# Redesigning a minibinder for VirB7, one swap at a time

The target is the type IV secretion system putative lipoprotein VirB7 from Sphingomonas.

Target sequence: MKRSLLALPIAAMLAGCLSTPPPPPAPYRAIGTEPFWNLLIDEHHITFTQMDGQPVQQPTPRPINGIAGEIYQTPRIHVNIVHSRSCSDGMSDRVYPDTVQVDVDGRRFNGCGGL

Starting binder sequence: DRLLRRVRRRIEREARRNGLRIEVEIRARGDRITMVLRITDLRTGERGERRLRMKRSFLEQNLEELIAALTSRKMVNKAIFAYRRQVNQ

The predicted pose of the binder on its target:
Amino acid sequence: MKRSLLALPIAAMLAGCLSTPPPPPAPYRAIGTEPFWNLLIDEHHITFTQMDGQPVQQPTPRPINGIAGEIYQTPRIHVNIVHSRSCSDGMSDRVYPDTVQVDVDGRRFNGCGGL
Amino acid sequence: DRLLRRVRRRIEREARRNGLRIEVEIRARGDRITMVLRITDLRTGERGERRLRMKRSFLEQNLEELIAALTSRKMVNKAIFAYRRQVNQ
């Protein structure tokens, strides 16, 4: 009888260590302005969108290490992220930490990301 | 359409911070938006015009990036240059 009471505190301490997981991180964002396009990468999908037209969406793969950043490869979308620390979108005065190239269905798009 | 009026006001306000007057006309047809930006450089009096078509969802998803790009001196200088060639032909 007395030995059973000592087990309860240990189990309670272990149960207390099972906290809620942290919220998922915000999506990674990249943009271009000539022409305008947007790229979103979250845990589940890579989504490429232009101002007018149908979005292209692919399942998010595990990233590959690039020269100074990350590479994502899917059948329709290839993303190369370079942590250049300075990227201009060629239009606005905003400065982005990353330079981003996206190939979508055989077309190359250049821009910036990481904000 | 409260979103579109807010977007127009945001562009007009941000443009003034950059020494520009941008008059924005936004029209919606279903899920498509047409924007016409009529630009005056307040230092030179030079005029420009830019026309864009986009889906409403694209505008909503990329609002801050679009406002920053459309009110930038680089975009405006390109629009003024293009407009001047048009008028002078």
């Amino acid at each position: 009888m007395k030995r059973s009471l000592l087990a309860l505190p240990i189990a309670a301490m272990l149960a207390g260590c099972l906290s809620t997981p942290p919220p998922p991180p915000a999506p990674y964002r990249a943009i271009g302005t000539e022409p305008f396009w947007n790229l979103l990468i979250d845990e589940h999908h890579i989504t490429f969108t232009q101002m007018d037209g149908q979005p292209v969406q692919q399942p998010t793969p595990r990233p590959i290490n690039g020269i100074a950043g990350e590479i994502y490869q899917t059948p329709r979308i290839h993303v190369n992220i370079v942590h250049s620390r300075s990227c201009s979108d060629g239009m606005s005065d905003r400065v982005y930490p990353d330079t981003v190239q996206v190939d979508v269905d055989g077309r190359r798009f250049n821009g910036c990301g990481g904000l | 359409d409260r979103l579109l009026r807010r977007v127009r006001r945001r562009i007009e306000r941000e443009a003034r911070r950059n020494g520009l007057r941008i008059e924005v006309e936004i029209r919606a047809r279903g899920d498509r938006i047409t924007m016409v930006l009529r630009i005056t450089d307040l230092r030179t009096g030079e005029r420009g015009e830019r026309r864009l078509r986009m889906k409403r969802s694209f505008l909503e998803q990329n609002l801050e990036e679009l406002i920053a790009a459309l009110t930038s001196r680089k975009m405006v200088n390109k629009a003024i240059f293009a407009y001047r060639r048009q008028v002078n032909q």

All structures and binding effects described here, however believable, come from computation and have not been measured.

## Round 1: K74→I

Binder K74, in helix 3, rests against the target's loop residues G90 and M91. Swapping it for isoleucine is predicted to weaken binding, so the starting design remains the incumbent. The variant cannot be placed reliably on the target, leaving its contacts unknown. A short, branched side chain may follow this loop less well than a long, flexible lysine.

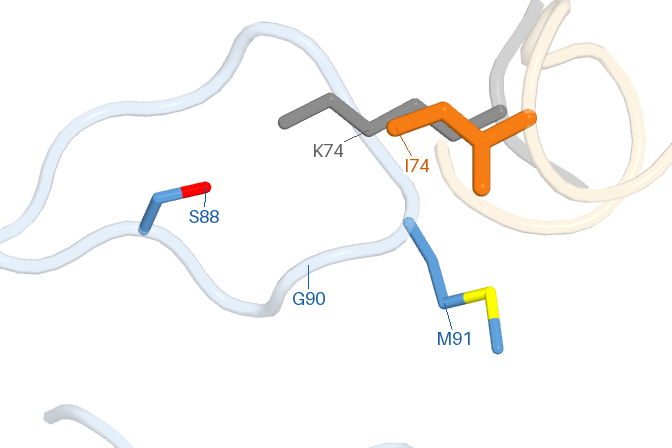
K74→I near target S88, G90 and M91, with the old side chain gray, the new one orange and target residues blue. Throughout, dashed lines are the polar contacts of just the one model drawn; the description keeps to bonds found in a majority of the models.

## Round 2: K78→I

One turn along helix 3, binder K78 forms a salt bridge with target E34. With isoleucine here, computed binding goes down, and the swap is dropped. No dependable model of the complex emerges, but isoleucine cannot pair with a carboxylate, so losing the bridge is the likely cost.

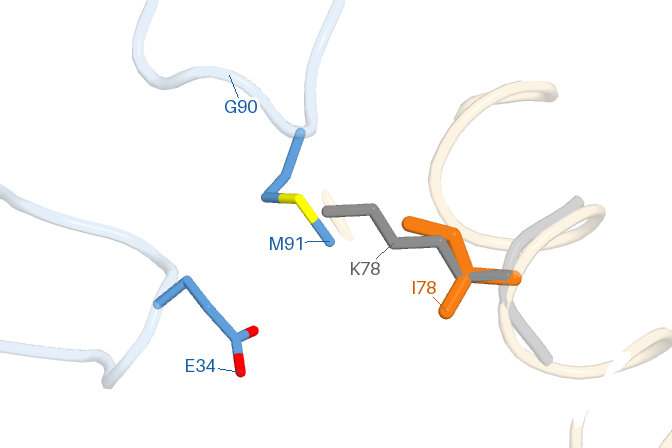
K78→I beside target E34, G90 and M91.

## Round 3: E14→R

This swap reverses the charge of binder E14, a helix 1 residue with no lasting contact with the target. Computed binding is essentially unchanged, and the incumbent stays. Arginine finds no regular partner either, suggesting that the position lies too far from the interface to matter.

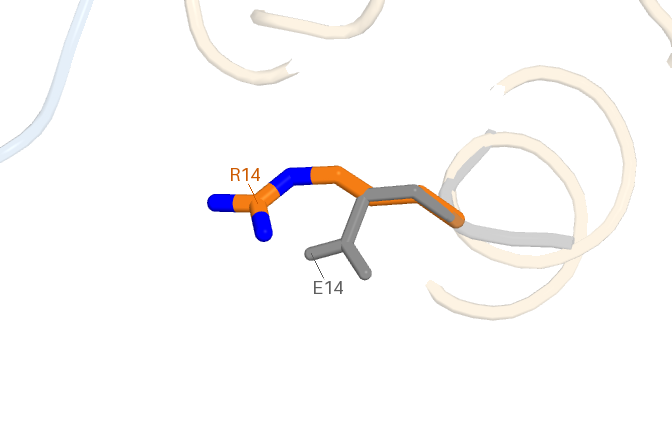
E14→R, with the old binder overlaid on the new pose and no target residue near enough to draw.

## Round 4: A69→E

Binder A69, in helix 2, sets its methyl group against target F36. The glutamate variant is a far poorer predicted binder and is discarded. Its placement is uncertain, but a larger side chain probably crowds this spot, and burying a charge beside an aromatic ring would carry a desolvation cost.

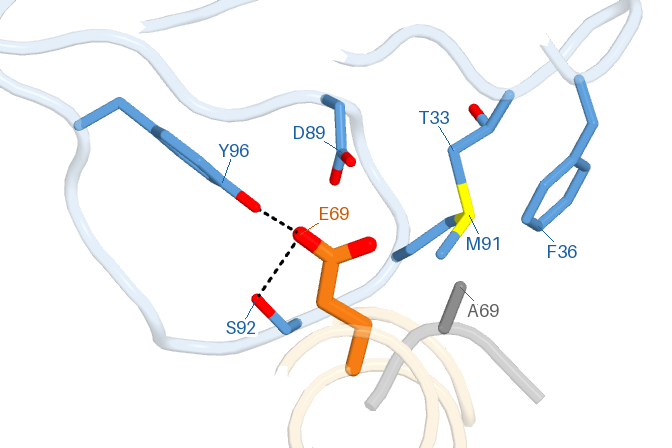
A69→E among target T33, F36, D89, M91, S92 and Y96.

## Round 5: L70→S

The binder's next residue, L70, also leans on target F36. Serine in its place is disfavored by the calculation, so leucine stays. Without a trustworthy structure the reason can only be inferred: a small, polar side chain would offer F36 less hydrophobic cover and might loosen the binder's own core.

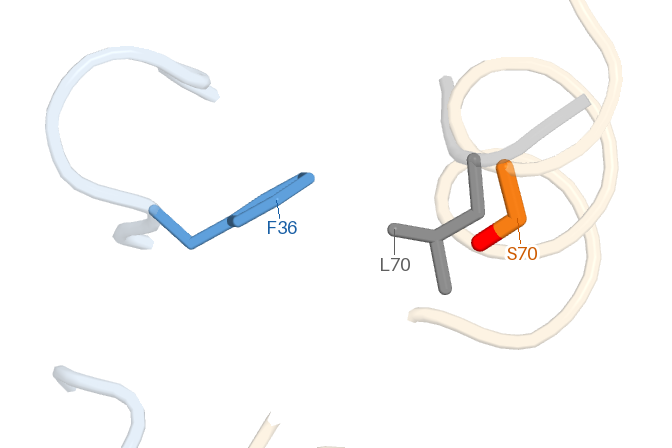
L70→S next to target F36.

## Round 6: Q61→R

Binder Q61, in helix 2, hydrogen-bonds through its backbone to R29 on a target strand. Arginine is predicted to destabilize the complex and is not kept. The new contacts are unresolved, though repulsion from the positively charged target R29 is a plausible cause.

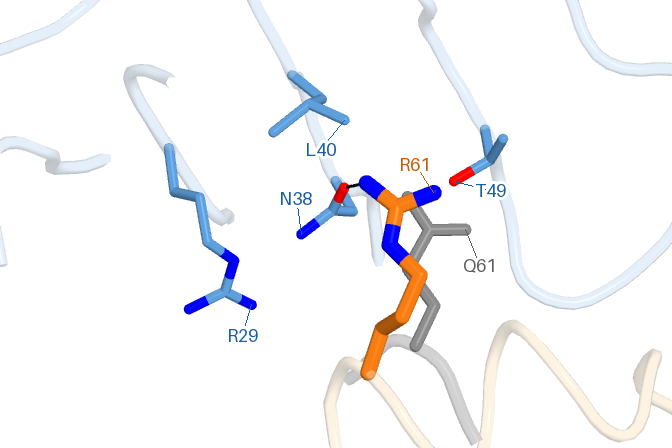
Q61→R near target R29, N38, L40 and T49.

## Round 7: S72→N

Binder S72, in the loop before helix 3, hydrogen-bonds to the backbone of target M91 and lies against target S92. Computed binding goes down with asparagine, leaving the incumbent in place. The modelled arrangement is too uncertain to read, but the bulkier amide may not fit where the two chains approach closely.

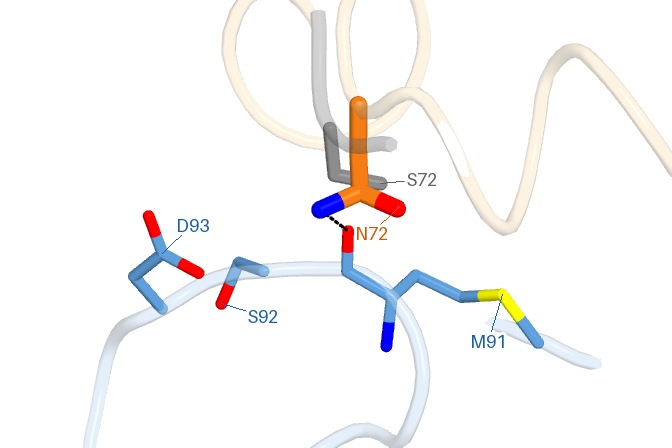
S72→N alongside target M91, S92 and D93.

## Round 8: Q61→Y

Tyrosine now replaces binder Q61, whose contact is the backbone hydrogen bond to target R29. The result is a better predicted binder and becomes the incumbent. Y61 gives up that bond and lies against target N38 and L40. A broad, neutral ring probably covers this strand surface well, without the charge that arginine brings near target R29.

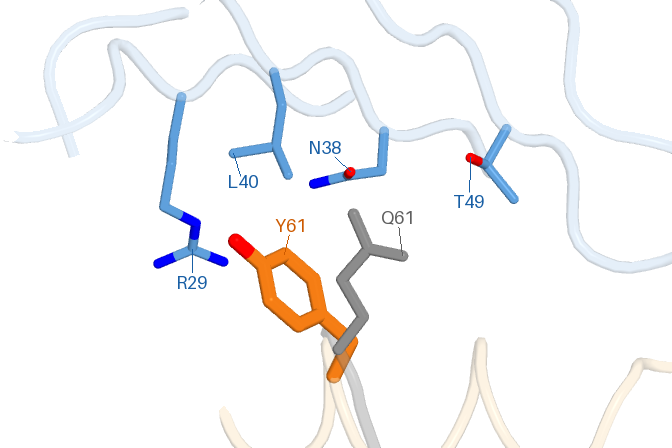
Q61→Y with target R29, N38, L40 and T49.

## Round 9: S72→G

In the incumbent, binder S72 still hydrogen-bonds to the backbone of target M91. Glycine is favored by the calculation and is carried forward with Y61.

G72 only grazes target M91 and S92, but its neighbors gain hydrogen bonds: binder K74 to target S88, binder M75 to target M91 through both backbones, and binder K78 to the backbone of target G90. Meanwhile, binder K74 loses its bond to that G90 backbone, and binder A69 parts from target M91. Together with the asparagine result, this suggests that less bulk here lets helix 3 settle against the target loop.

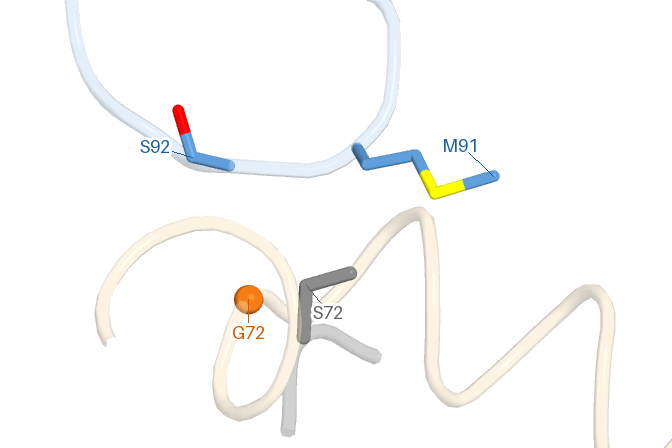
S72→G beside target M91 and S92.

## Round 10: R53→Y

Binder R53, on strand 3, makes a salt bridge with target D52 in the incumbent. Tyrosine is predicted to weaken binding greatly and is rejected. Y53 merely brushes target M51, and binder E65 loses its salt bridge with target R29 and its contact with target L115. Binder Y61 gains contact with target T49, and the backbone of binder R73 bonds to target D93, but these gains apparently cannot offset the lost charge pairs.

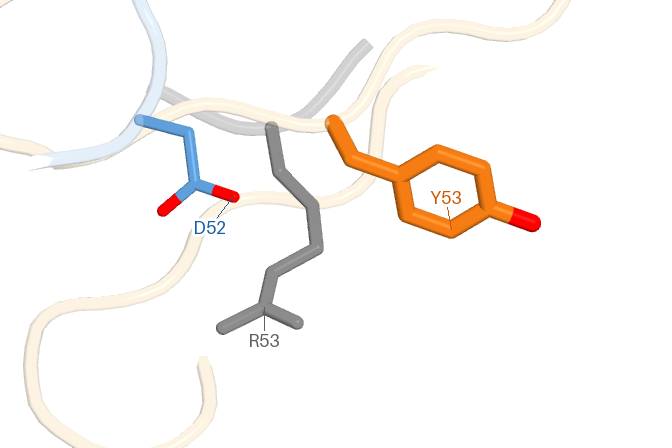
R53→Y near target D52.

## Round 11: A69→L

Leucine adds hydrophobic bulk at binder A69, which touches target F36. Computed binding goes down sharply, so alanine is retained. L69 reaches target I31, T33, F36, D89 and M91, and binder K74 gains a hydrogen bond to target M91 between backbones. However, binder E65 leaves target L115, and binder A68 leaves target R94. Like glutamate, leucine may be too large, wedging apart the surrounding interface even as it makes contacts of its own.

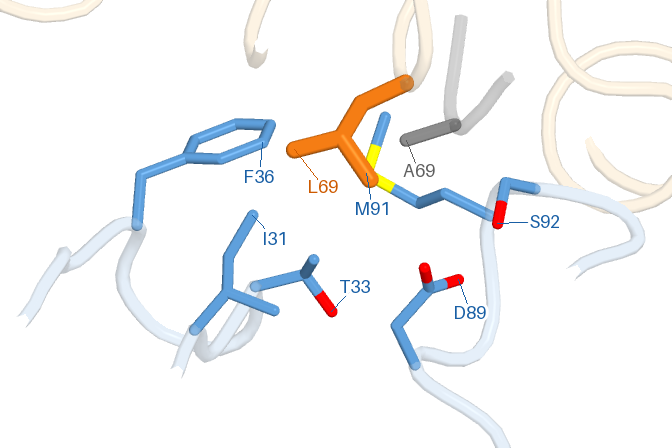
A69→L amid target I31, T33, F36, D89, M91 and S92.

## Round 12: K74→T

Binder K74 now hydrogen-bonds to target S88 as well as lying along target G90 and M91. Threonine is strongly disfavored by the calculation, and the incumbent stands. T74 still meets G90 and M91 but lacks the S88 bond, while binder E65 separates from target R29 and L115. Threonine and isoleucine are both short, β-branched and uncharged, so lysine's reach or charge probably matters here.

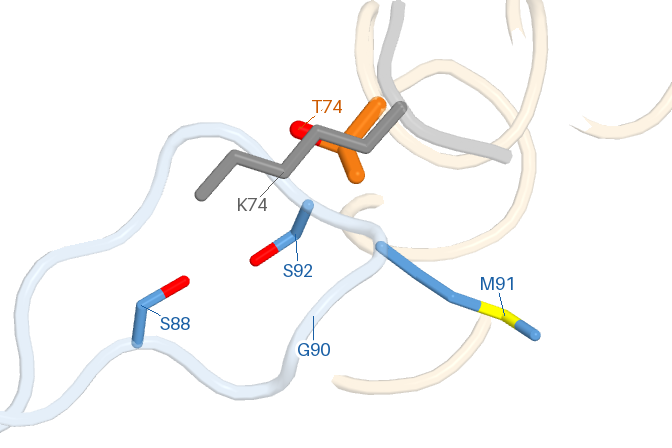
K74→T by target S88, G90, M91 and S92.

## Round 13: N62→E

Binder N62, in helix 2, touches and hydrogen-bonds to target N38. Glutamate leaves predicted binding about level and is not adopted. E62 trades N38 for contact with target L40 and R29, including a salt bridge to the latter. Other contacts shift too: binder K55 touches target G53 instead of hydrogen-bonding to it, binder Y61 meets target T47, and binder E65 leaves target L115. The gains and losses seem to cancel.

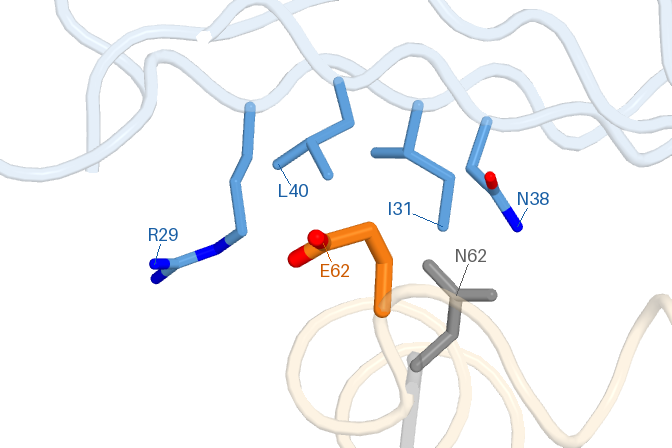
N62→E near target R29, I31, N38 and L40.

## Round 14: N18→K

Binder N18, in helix 1, has no persistent partner on the target. Lysine is predicted to stabilize the complex and joins Y61 and G72 in the incumbent. K18 forms a salt bridge with target D93, and binder L52 gains contact with target F36. Unlike the arginine tried at binder position 14, this positive charge reaches an acidic partner, which likely explains the difference.

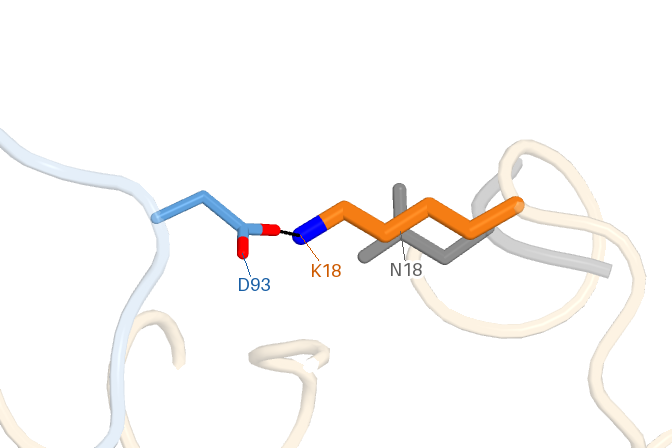
N18→K with target D93.

## Round 15: A69→L

With K18 in place, leucine again replaces binder A69, which still sits against target F36. The variant is a poorer predicted binder and is set aside. L69 touches the same target residues as in round 11, and the backbone bond between binder K74 and target M91 returns. This time binder F58 loses target W37, binder Y61 loses target N38, and binder E65 loses its bridge to target R29. Again, extra bulk appears to disturb neighboring contacts.

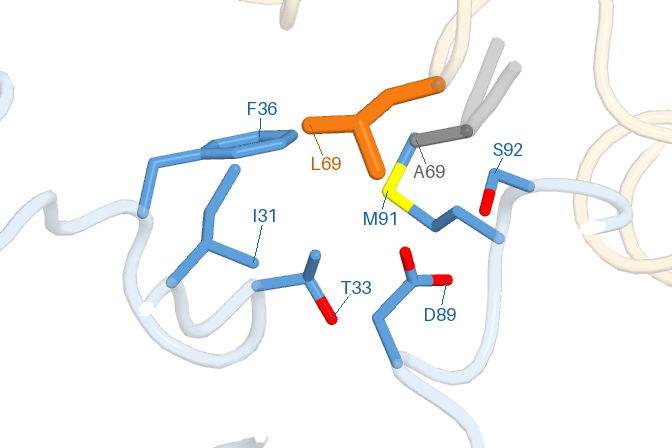
A69→L surrounded by target I31, T33, F36, D89, M91 and S92.

## Round 16: M75→G

Binder M75, in helix 3, presses against target M91, and their backbones share a hydrogen bond. Computed binding goes up with glycine, making this variant the incumbent. G75 keeps the backbone bond but gives up the packing, while binder A69 regains contact with target M91. Although glycine usually costs helix stability, removing the side chain may give target M91 room to nestle closer.

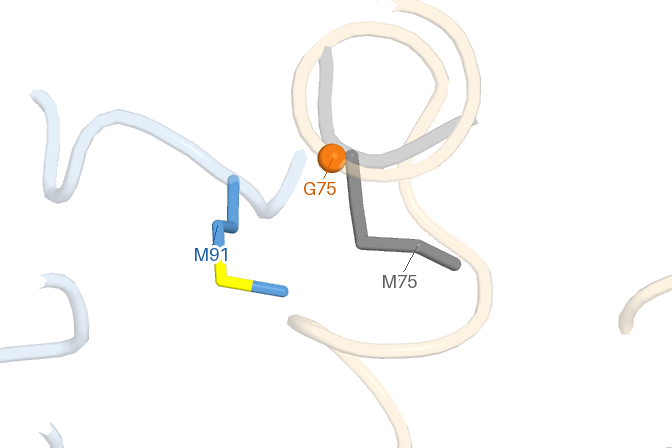
M75→G next to target M91.

## The resulting design

The best design carries N18→K/Q61→Y/S72→G/M75→G. It is a far better predicted binder than the starting design, and its interface is modelled with confidence.

Final binder sequence: DRLLRRVRRRIEREARRKGLRIEVEIRARGDRITMVLRITDLRTGERGERRLRMKRSFLEYNLEELIAALTGRKGVNKAIFAYRRQVNQ

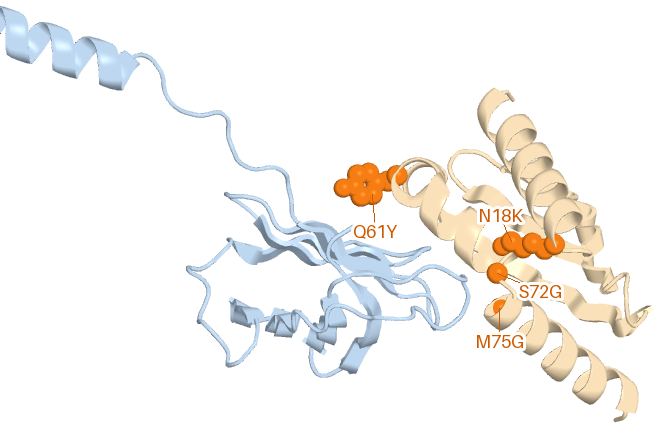
The whole final complex, with the target pale blue, the binder pale orange and side chains that differ from the start as orange spheres.

## What this target wants from a binder

The predictions favor a hydrophobic center, with binder L52, M54, F58, L66 and A69 covering the patch around target F36 and M51. Of these, only position 69 is varied, and alanine is preferred there. Nearby, the binder does better with leucine than serine at 70, and with tyrosine at 61, against target N38.

Along the target loop around M91, the calculations favor a close approach, with glycine at binder positions 72 and 75 and a lysine at 74 that reaches target S88. They also favor positive side chains within reach of the target's acids: binder K18 for D93, binder K78 for E34, and binder R53 near D52, although binder R32 supplies that bridge in the final model.

The swaps to avoid, on these predictions, add bulk at binder positions 69 or 72, put arginine at 61, or replace the long, basic side chains at 53, 74 or 78 with neutral ones.